A nanobody against a Brevibacillus acetolactate synthase small subunit

Target, the acetolactate synthase small subunit: MEQRVQVLVENQPGVLARVAALYAEQGVNIDSFSVQPVAGSGLSRMLIVTSCDPAVLAQIVRQMEQLPEVKQVEQIEEAAKEPPAEETD

Starting nanobody, numbered sequentially along the chain: QVQLQESGGGLVQAGDSLRLSCAASGRSVSDLIMGWFRQAPGKEREFVAASFSGTDYADSVKGRFTISRNNAKNTVYLQMNSLKPEDTAVYYCVAIAIDRIPGTDPYSLKPYWGQGTQVTVSS

In silico complex, binder last:
């Protein structure tokens, strides 16, 4: 099950290592990782793609949100999904 | 493949210092995200420190622990000062390999773990 997350982070040394360590702690490989700076802001946007259970991802997201360098975490749903209802977690 | 061997654990008293080593083989540590985790009895494994293009630390160890590297020896260290009984745990070294996905700009990240070394801090 593919899971996609966008993470808005401060451009600070060590933030990539800390985020990677959170996924490693849960035994989750990152299948695709990319980073793009946000122009004029001192921030970067990470796109992280994994194949893990939604419950495991939710735990990683909560841990990322506790990091001072992480400003926003947004889970991205697959585009082809039929929409019965929105869920929050 | 990356293989890791931790050493340097032991029994010490509160206030002592201890230096852990993690010798890597298979890949150069200069090309890896290197880190340390620990697991105390009855607790989940927790982050301690990480190093790549900079360093980061858990709040509970900031100012007391320092991660460093010796690229010539392909080894990563964790210097632990002012040890407390709550630092008692098995300490694990982790190496996270960064590989290009063929034909793309994104990277994959894959963790490799050591076997752990026990640190016990008596009061």
């Amino acid at each position: 099950m593919e899971q996609r997350v966008q993470v808005l982070v401060e451009n600070q040394p060590g933030v990539l290592a800390r985020v990677a360590a959170l996924y490693a702690e849960q035994g989750v490989n990152i299948d695709s990782f990319s980073v793009q700076p946000v122009a004029g802001s001192g921030l970067s946007r990470m796109l992280i793609v994994t194949s893990c259970d939604p419950a495991v991802l939710a735990q990683i997201v909560r841990q990322m949100e506790q990091l001072p360098e992480v400003k926003q975490v947004e889970q991205i749903e697959e585009a082809a999904k039929e929409p019965p209802a929105e869920e929050t977690d | 493949q990356v293989q890791l061997q931790e050493s340097g654990g032991g029994l010490v008293q509160a206030g002592d210092s201890l230096r852990l080593s993690c010798a890597a083989s298979g890949r150069s540590v200069s090309d890896l995200i290197m880190g340390w985790f620990r697991q105390a009895p009855g607790k989940e494994r927790e982050f301690v420190a990480a190093s790549f293009s900079g360093t980061d630390y858990a709040d509970s160890v900031k100012g007391r622990f320092t991660i460093s590297r010796n690229n010539a020896k392909n080894t990563v260290y964790l210097q632990m000062n002012s040890l407390k009984p709550e630092d008692t745990a098995v300490y694990y070294c982790v190496a996270i390999a960064i590989d290009r996905i063929p034909g793309t700009d994104p990277y994959s990240l894959k963790p490799y773990w050591g076997q752990g070394t026990q640190v016990t801090v008596s009061s």

All structures and binding effects below were computed, and none was measured.

1. The first variant was Ile96→Phe, in the binder's CDR3, where isoleucine had packed against target Ala20 and Ala24. The model reported impaired binding relative to the starting design. It found no reliable pose, perhaps because the ring was too bulky for a close fit against the helix.

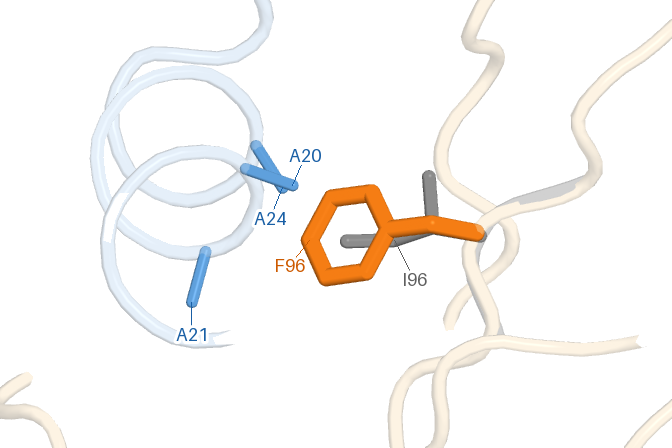
Ile96→Phe overlaid on the earlier pose near target Ala20, Ala21 and Ala24, with the old side chain gray, the new one orange and the target blue. These views use one predicted model apiece and draw its polar contacts as dashes; the text counts only contacts that most of the models share.

2. Asp56→Leu came with Ile96→Val. Asp56, in CDR2, had formed a salt bridge with target Arg18 while lying near the like-charged Glu69; Ile96 had met the two alanines. This mutant was expected to bind less avidly than the incumbent, still the starting design. Its placement was uncertain, and either the lost charge pair or valine's shorter reach could have been responsible.

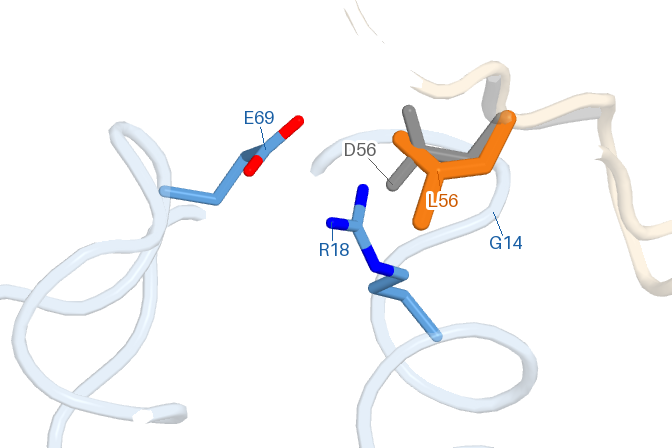
Asp56→Leu overlaid on the earlier pose, with target Gly14, Arg18 and Glu69.

3. Pro111→Phe replaced a CDR3 proline that rested on target Ala24. The variant was predicted to be a weaker binder than the incumbent. No dependable pose emerged. Proline is compact and restrains the backbone, and phenylalanine probably suited the site in neither respect.

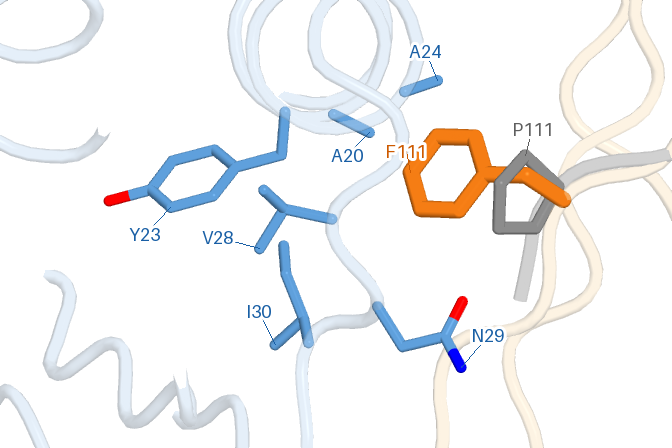
Pro111→Phe overlaid on the earlier pose, with target Ala20, Tyr23, Ala24 and Val28 through Ile30.

4. Pro106→Arg changed a CDR3 residue that only grazed target Ser32 and Phe33. Per the model, binding moved sharply upward, and this became the incumbent. Arg106 hydrogen-bonded to the target backbone at Ser32 and Leu47, and to the Ser32 and Ser34 side chains, while packing against those residues and Phe33. A long side chain tipped with hydrogen-bond donors apparently suited this partly polar sheet surface.

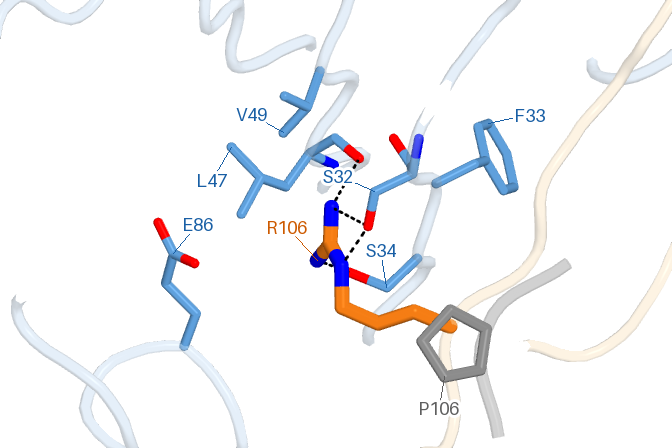
Pro106→Arg with target Ser32, Phe33, Ser34, Leu47, Val49 and Glu86.

5. Asp105→Gly was paired with Pro111→Phe. Asp105 had brushed target Phe33 and Ser34, and Pro111 now sat against Ala24 and Asn29. With these adopted, the target was predicted to be held far more weakly. Gly105 skimmed only Ser34, and Phe111 added target Ala20. CDR3 gained other contacts, but binder Phe47, Ala50 and Phe52 lost target Arg18, Ala17 and Leu16 respectively, suggesting that the nanobody had shifted on the helix.

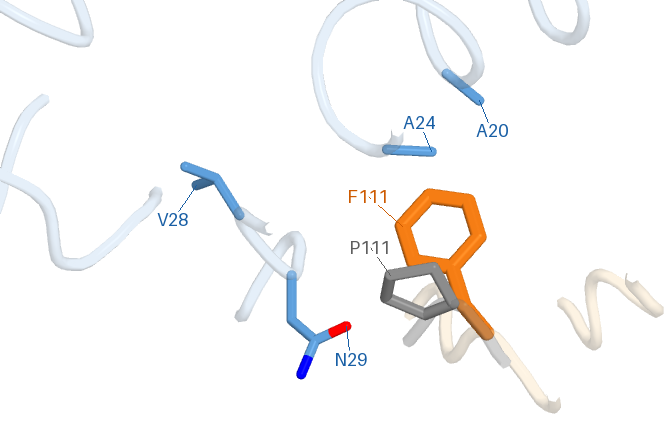
Pro111→Phe with target Ala20, Ala24, Val28 and Asn29.

6. Ile33→Ser and Lys110→Glu replaced a CDR1 residue packed on target Ala17 and a CDR3 residue lightly touching Asn29. The model's output was severely impaired binding, with no trustworthy pose. Losing a hydrophobic contact was a plausible cause, though the charge reversal could also have contributed.

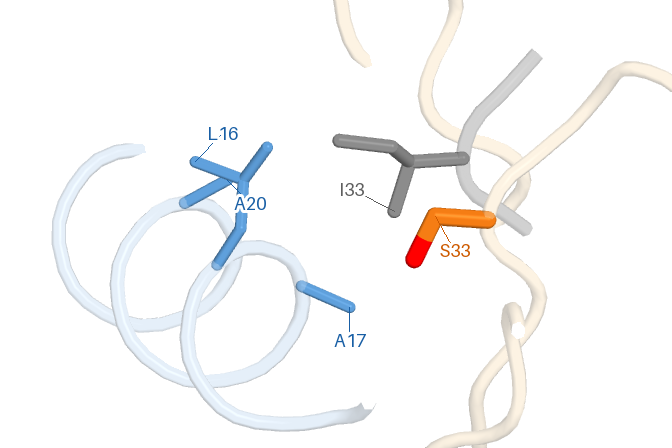
Ile33→Ser with target Leu16, Ala17 and Ala20.

7. Ile33→His revisited the Ala17 contact, alongside Thr104→Ser at a CDR3 position with no steady target partner. The mutant was expected to bind much less avidly than the incumbent. Neither new residue held a contact, and binder Phe47, Ala50 and Ile96 let go of target Ala21, Ala17 and Ala24, despite some gains in CDR3. A polar ring probably matched this nonpolar helix face poorly.

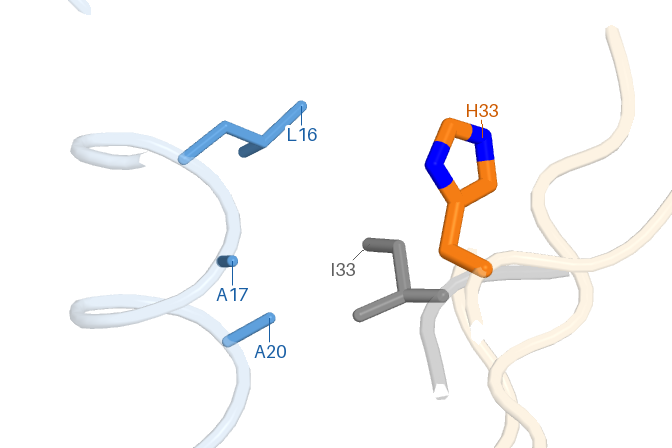
Ile33→His with target Leu16, Ala17 and Ala20.

8. Tyr57→Ile and Tyr107→Asp removed two binder tyrosines. The first had grazed target Arg18, and the second made a backbone-to-backbone hydrogen bond with target Phe33. Predicted binding was about the same as for the incumbent, which stayed. Ile57 had no lasting contact, while Asp107 kept the hydrogen bond, presumably because a main-chain pairing did not need the ring.

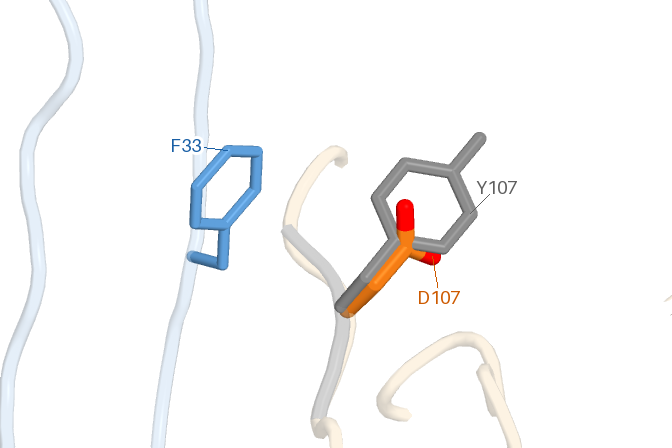
Tyr107→Asp beside target Phe33.

9. Leu109→Tyr came with Lys110→Gly. Leu109 had paired its backbone with target Ile30 and packed on Ile30 and Phe33; Lys110 had skimmed Asn29. Modelled binding moved steeply downward, and the pose could not be resolved with confidence. Tyrosine may have crowded the hydrophobic site, or glycine may have loosened the adjoining backbone.

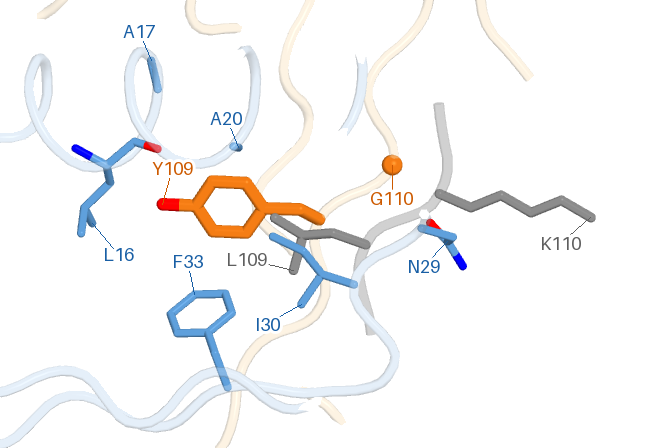
Leu109→Tyr and Lys110→Gly with target Leu16, Ala17, Ala20, Asn29, Ile30 and Phe33.

10. Thr104→Ser returned, with Ser108→Arg. Thr104 had no steady partner, and Ser108 lay just within reach of target Ile30 and Asp31. Together they were predicted to hold the target more tightly, and both joined Arg106 in the new incumbent. Ser104 remained uninvolved and Arg108 still only brushed the same residues, although binder Ile33 gained target Leu16. Attraction to Asp31 was conceivable, but no salt bridge appeared and the local contacts did not explain the gain.

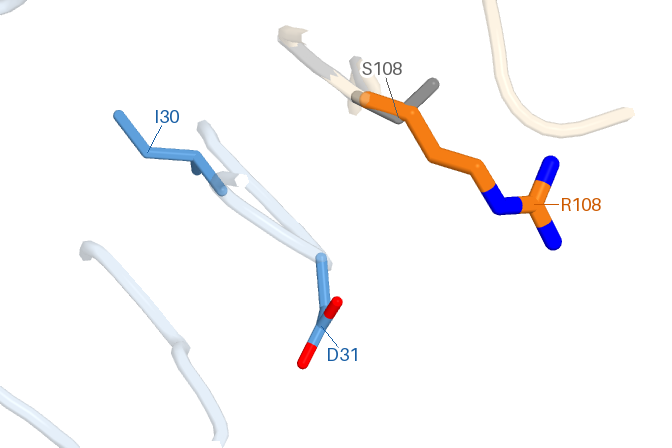
Ser108→Arg with target Ile30 and Asp31.

11. Phe52→Ala, in CDR2, was combined with Pro111→Phe. Phe52 had packed on target Leu16, and Pro111 on Ala24 and Asn29. The model reported greatly impaired binding. Ala52 lost contact, while Phe111 spread onto target Ala20, Tyr23 and Val28 and gained a backbone hydrogen bond to Asn29. Binder Ile33 left Leu16 and Ala17, and binder Arg45 lost its hydrogen bond to the target's Glu25 backbone. Both replacements may have weakened the grip on the helix.

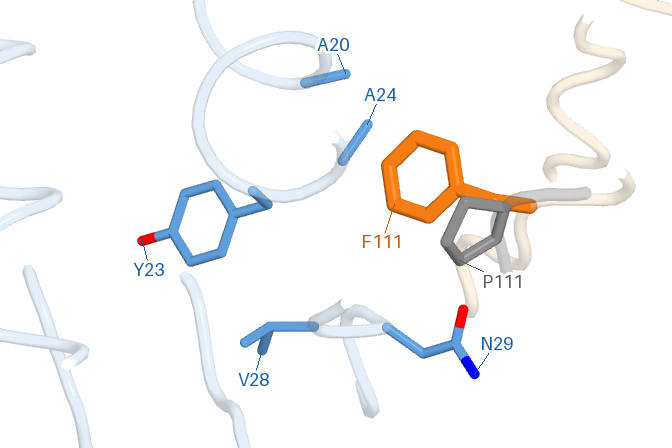
Pro111→Phe with target Ala20, Tyr23, Ala24, Val28 and Asn29.

12. Asp105→Gly and Pro111→Phe were tried on the newer incumbent, where Asp105 still grazed target Phe33 and Ser34, and Pro111 met Ala24 and Asn29. This mutant was expected to bind far less avidly. Gly105 made only glancing contacts and Phe111 spread as before. Despite new contacts elsewhere, binder Ile33, Arg45 and Ala50 lost target Leu16, Glu25 and Ala17 respectively, again suggesting a displaced binder.

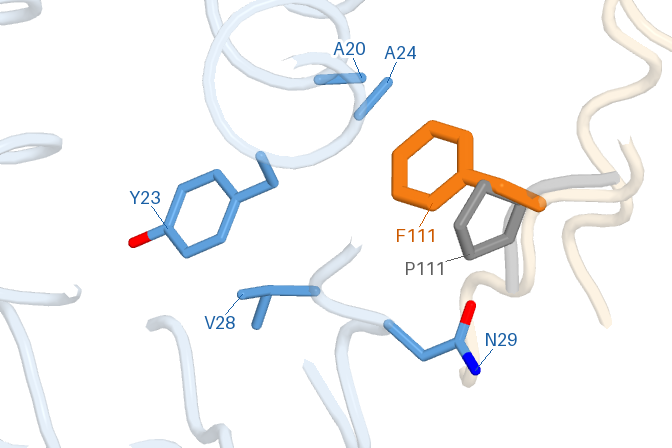
Pro111→Phe among target Ala20, Tyr23, Ala24, Val28 and Asn29.

13. Ser28→Thr, in CDR1, and Tyr57→Leu changed two residues without steady target contacts. In predicted binding, the variant was essentially no different from the incumbent, and it was not kept. Neither new side chain engaged the target, which likely explained the tolerance.

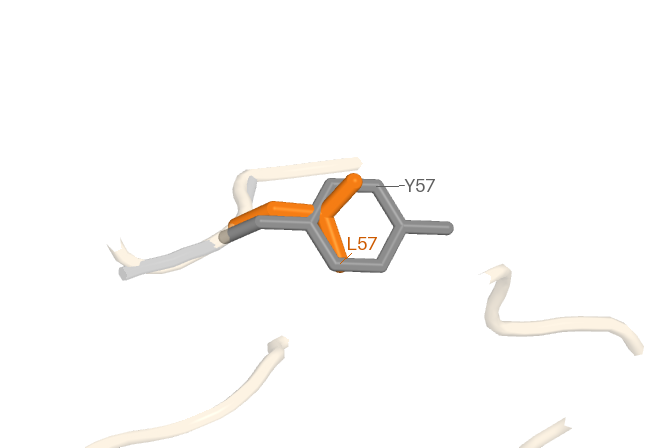
Tyr57→Leu, with no target residue near enough to draw.

14. Ser28→Thr, at that noncontacting position, was next paired with Pro111→Phe, over target Ala24 and Asn29. Per the model, binding fell a long way. Thr28 stayed clear of the target, and Phe111 again broadened its footprint while binder Ile33 and Arg45 lost their partners. Since Thr28 had just been tolerated, Phe111 was the likely cause, apparently making its extra contacts at the expense of the wider fit.

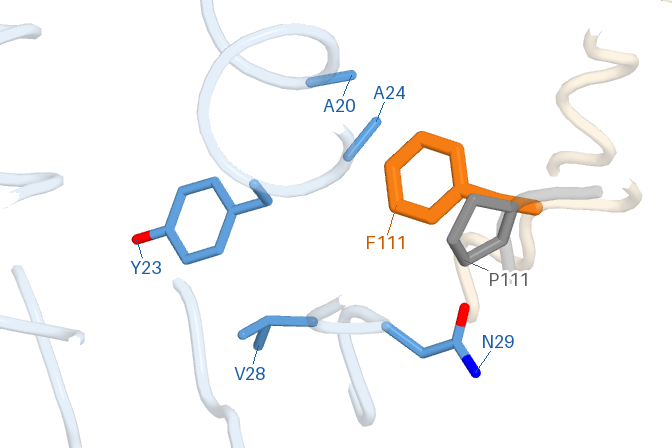
Pro111→Phe shown with target Ala20, Tyr23, Ala24, Val28 and Asn29.

15. Val29→Ile accompanied Ile96→Phe. Val29, in CDR1, had no regular partner, and Ile96 packed on target Ala20 and Ala24. The prediction was a much weaker hold on the target. Ile29 stayed out of contact and Phe96 kept both alanines. CDR3 added some packing, but binder Arg45, Ala50 and Pro111 lost target Glu25, Ala17 and Asn29. As in the first variant, the ring may have been too large.

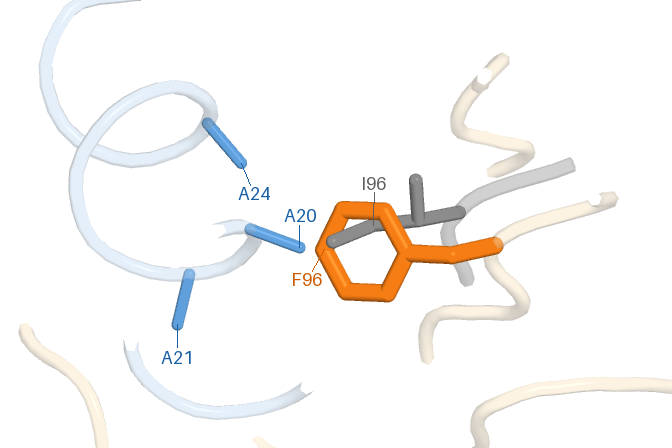
Ile96→Phe with target Ala20, Ala21 and Ala24.

16. Asp56→Ala was combined with Arg106→Trp. Asp56 now packed on target Arg18 without a salt bridge, still near Glu69, while Arg106 made its hydrogen bonds to the sheet. The model gave roughly unaltered binding, so the incumbent stood. Ala56 kept the packing and removed the like-charge pairing. Trp106 lost the hydrogen bonds but covered the same sheet residues, plus Lys81 through Pro84 in the target's tail. Added packing or reduced repulsion may have offset the loss.

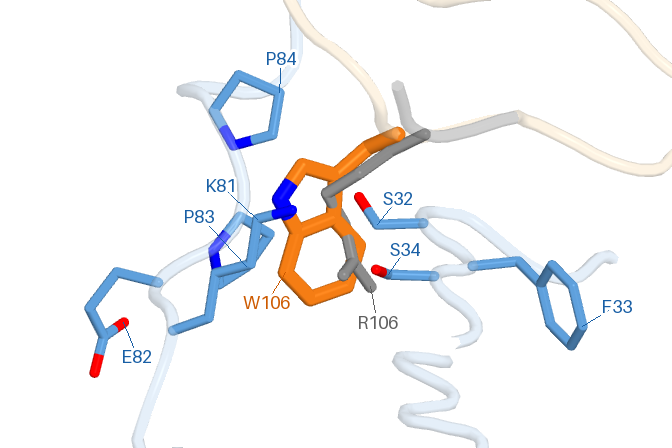
Arg106→Trp with target Ser32 through Ser34 and Lys81 through Pro84.

17. Asp105→Ile came with Leu109→Met. Asp105 had brushed target Phe33 and Ser34, and Leu109 had a backbone bond to Ile30 and packing on Ile30 and Phe33. The mutant was expected to bind less avidly than the incumbent. Met109 preserved those interactions and Ile105 met target Glu86, but binder Ile33 lost Leu16 and Arg45 lost Glu25. The contacts did not reveal which replacement was responsible.

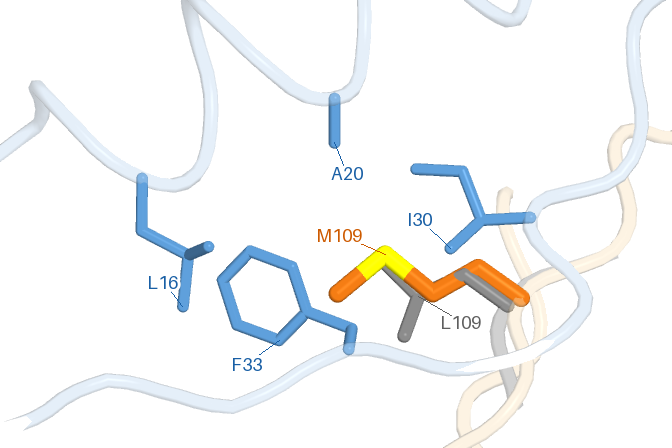
Leu109→Met with target Leu16, Ala20, Ile30 and Phe33.

The best design was variant 10, carrying Thr104→Ser, Pro106→Arg and Ser108→Arg. It had a confidently modelled interface and was predicted to bind far better than the starting nanobody.

Final sequence: QVQLQESGGGLVQAGDSLRLSCAASGRSVSDLIMGWFRQAPGKEREFVAASFSGTDYADSVKGRFTISRNNAKNTVYLQMNSLKPEDTAVYYCVAIAIDRIPGSDRYRLKPYWGQGTQVTVSS

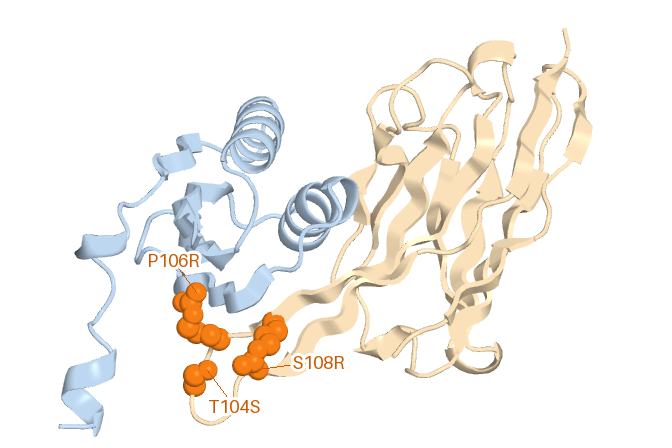
The final complex, with the target pale blue, the binder pale orange and the changed side chains as orange spheres.

The predictions favored a binder that gripped two neighboring surfaces. The target's alanine-rich helix, from Leu16 to Glu25, called for close, mostly nonpolar packing from binder Ile33, Phe37, Phe47, Ala50, Phe52, Ile96, Pro111 and Trp113, with Arg45 bonding to the Glu25 backbone. The target strand from Ile30 to Ser34 called for backbone pairing at binder positions 107 and 109, with leucine the preferred side chain at 109. Position 106 wanted a long or large residue reaching across the sheet: arginine gave the clearest predicted gain, and tryptophan matched it when accompanied by Ala56. Ser104 and Arg108 were favored as a pair, while positions 28, 57 and 107 tolerated the side chains tried.

The predictions argued against phenylalanine at binder positions 96 and 111. On the less direct evidence of paired replacements, they also disfavored polar residues at 33, trimming Phe52, and altering Asp105, Leu109 or Lys110. Extra contacts at one position were no advantage when the rest of the binder lost its fit against the helix.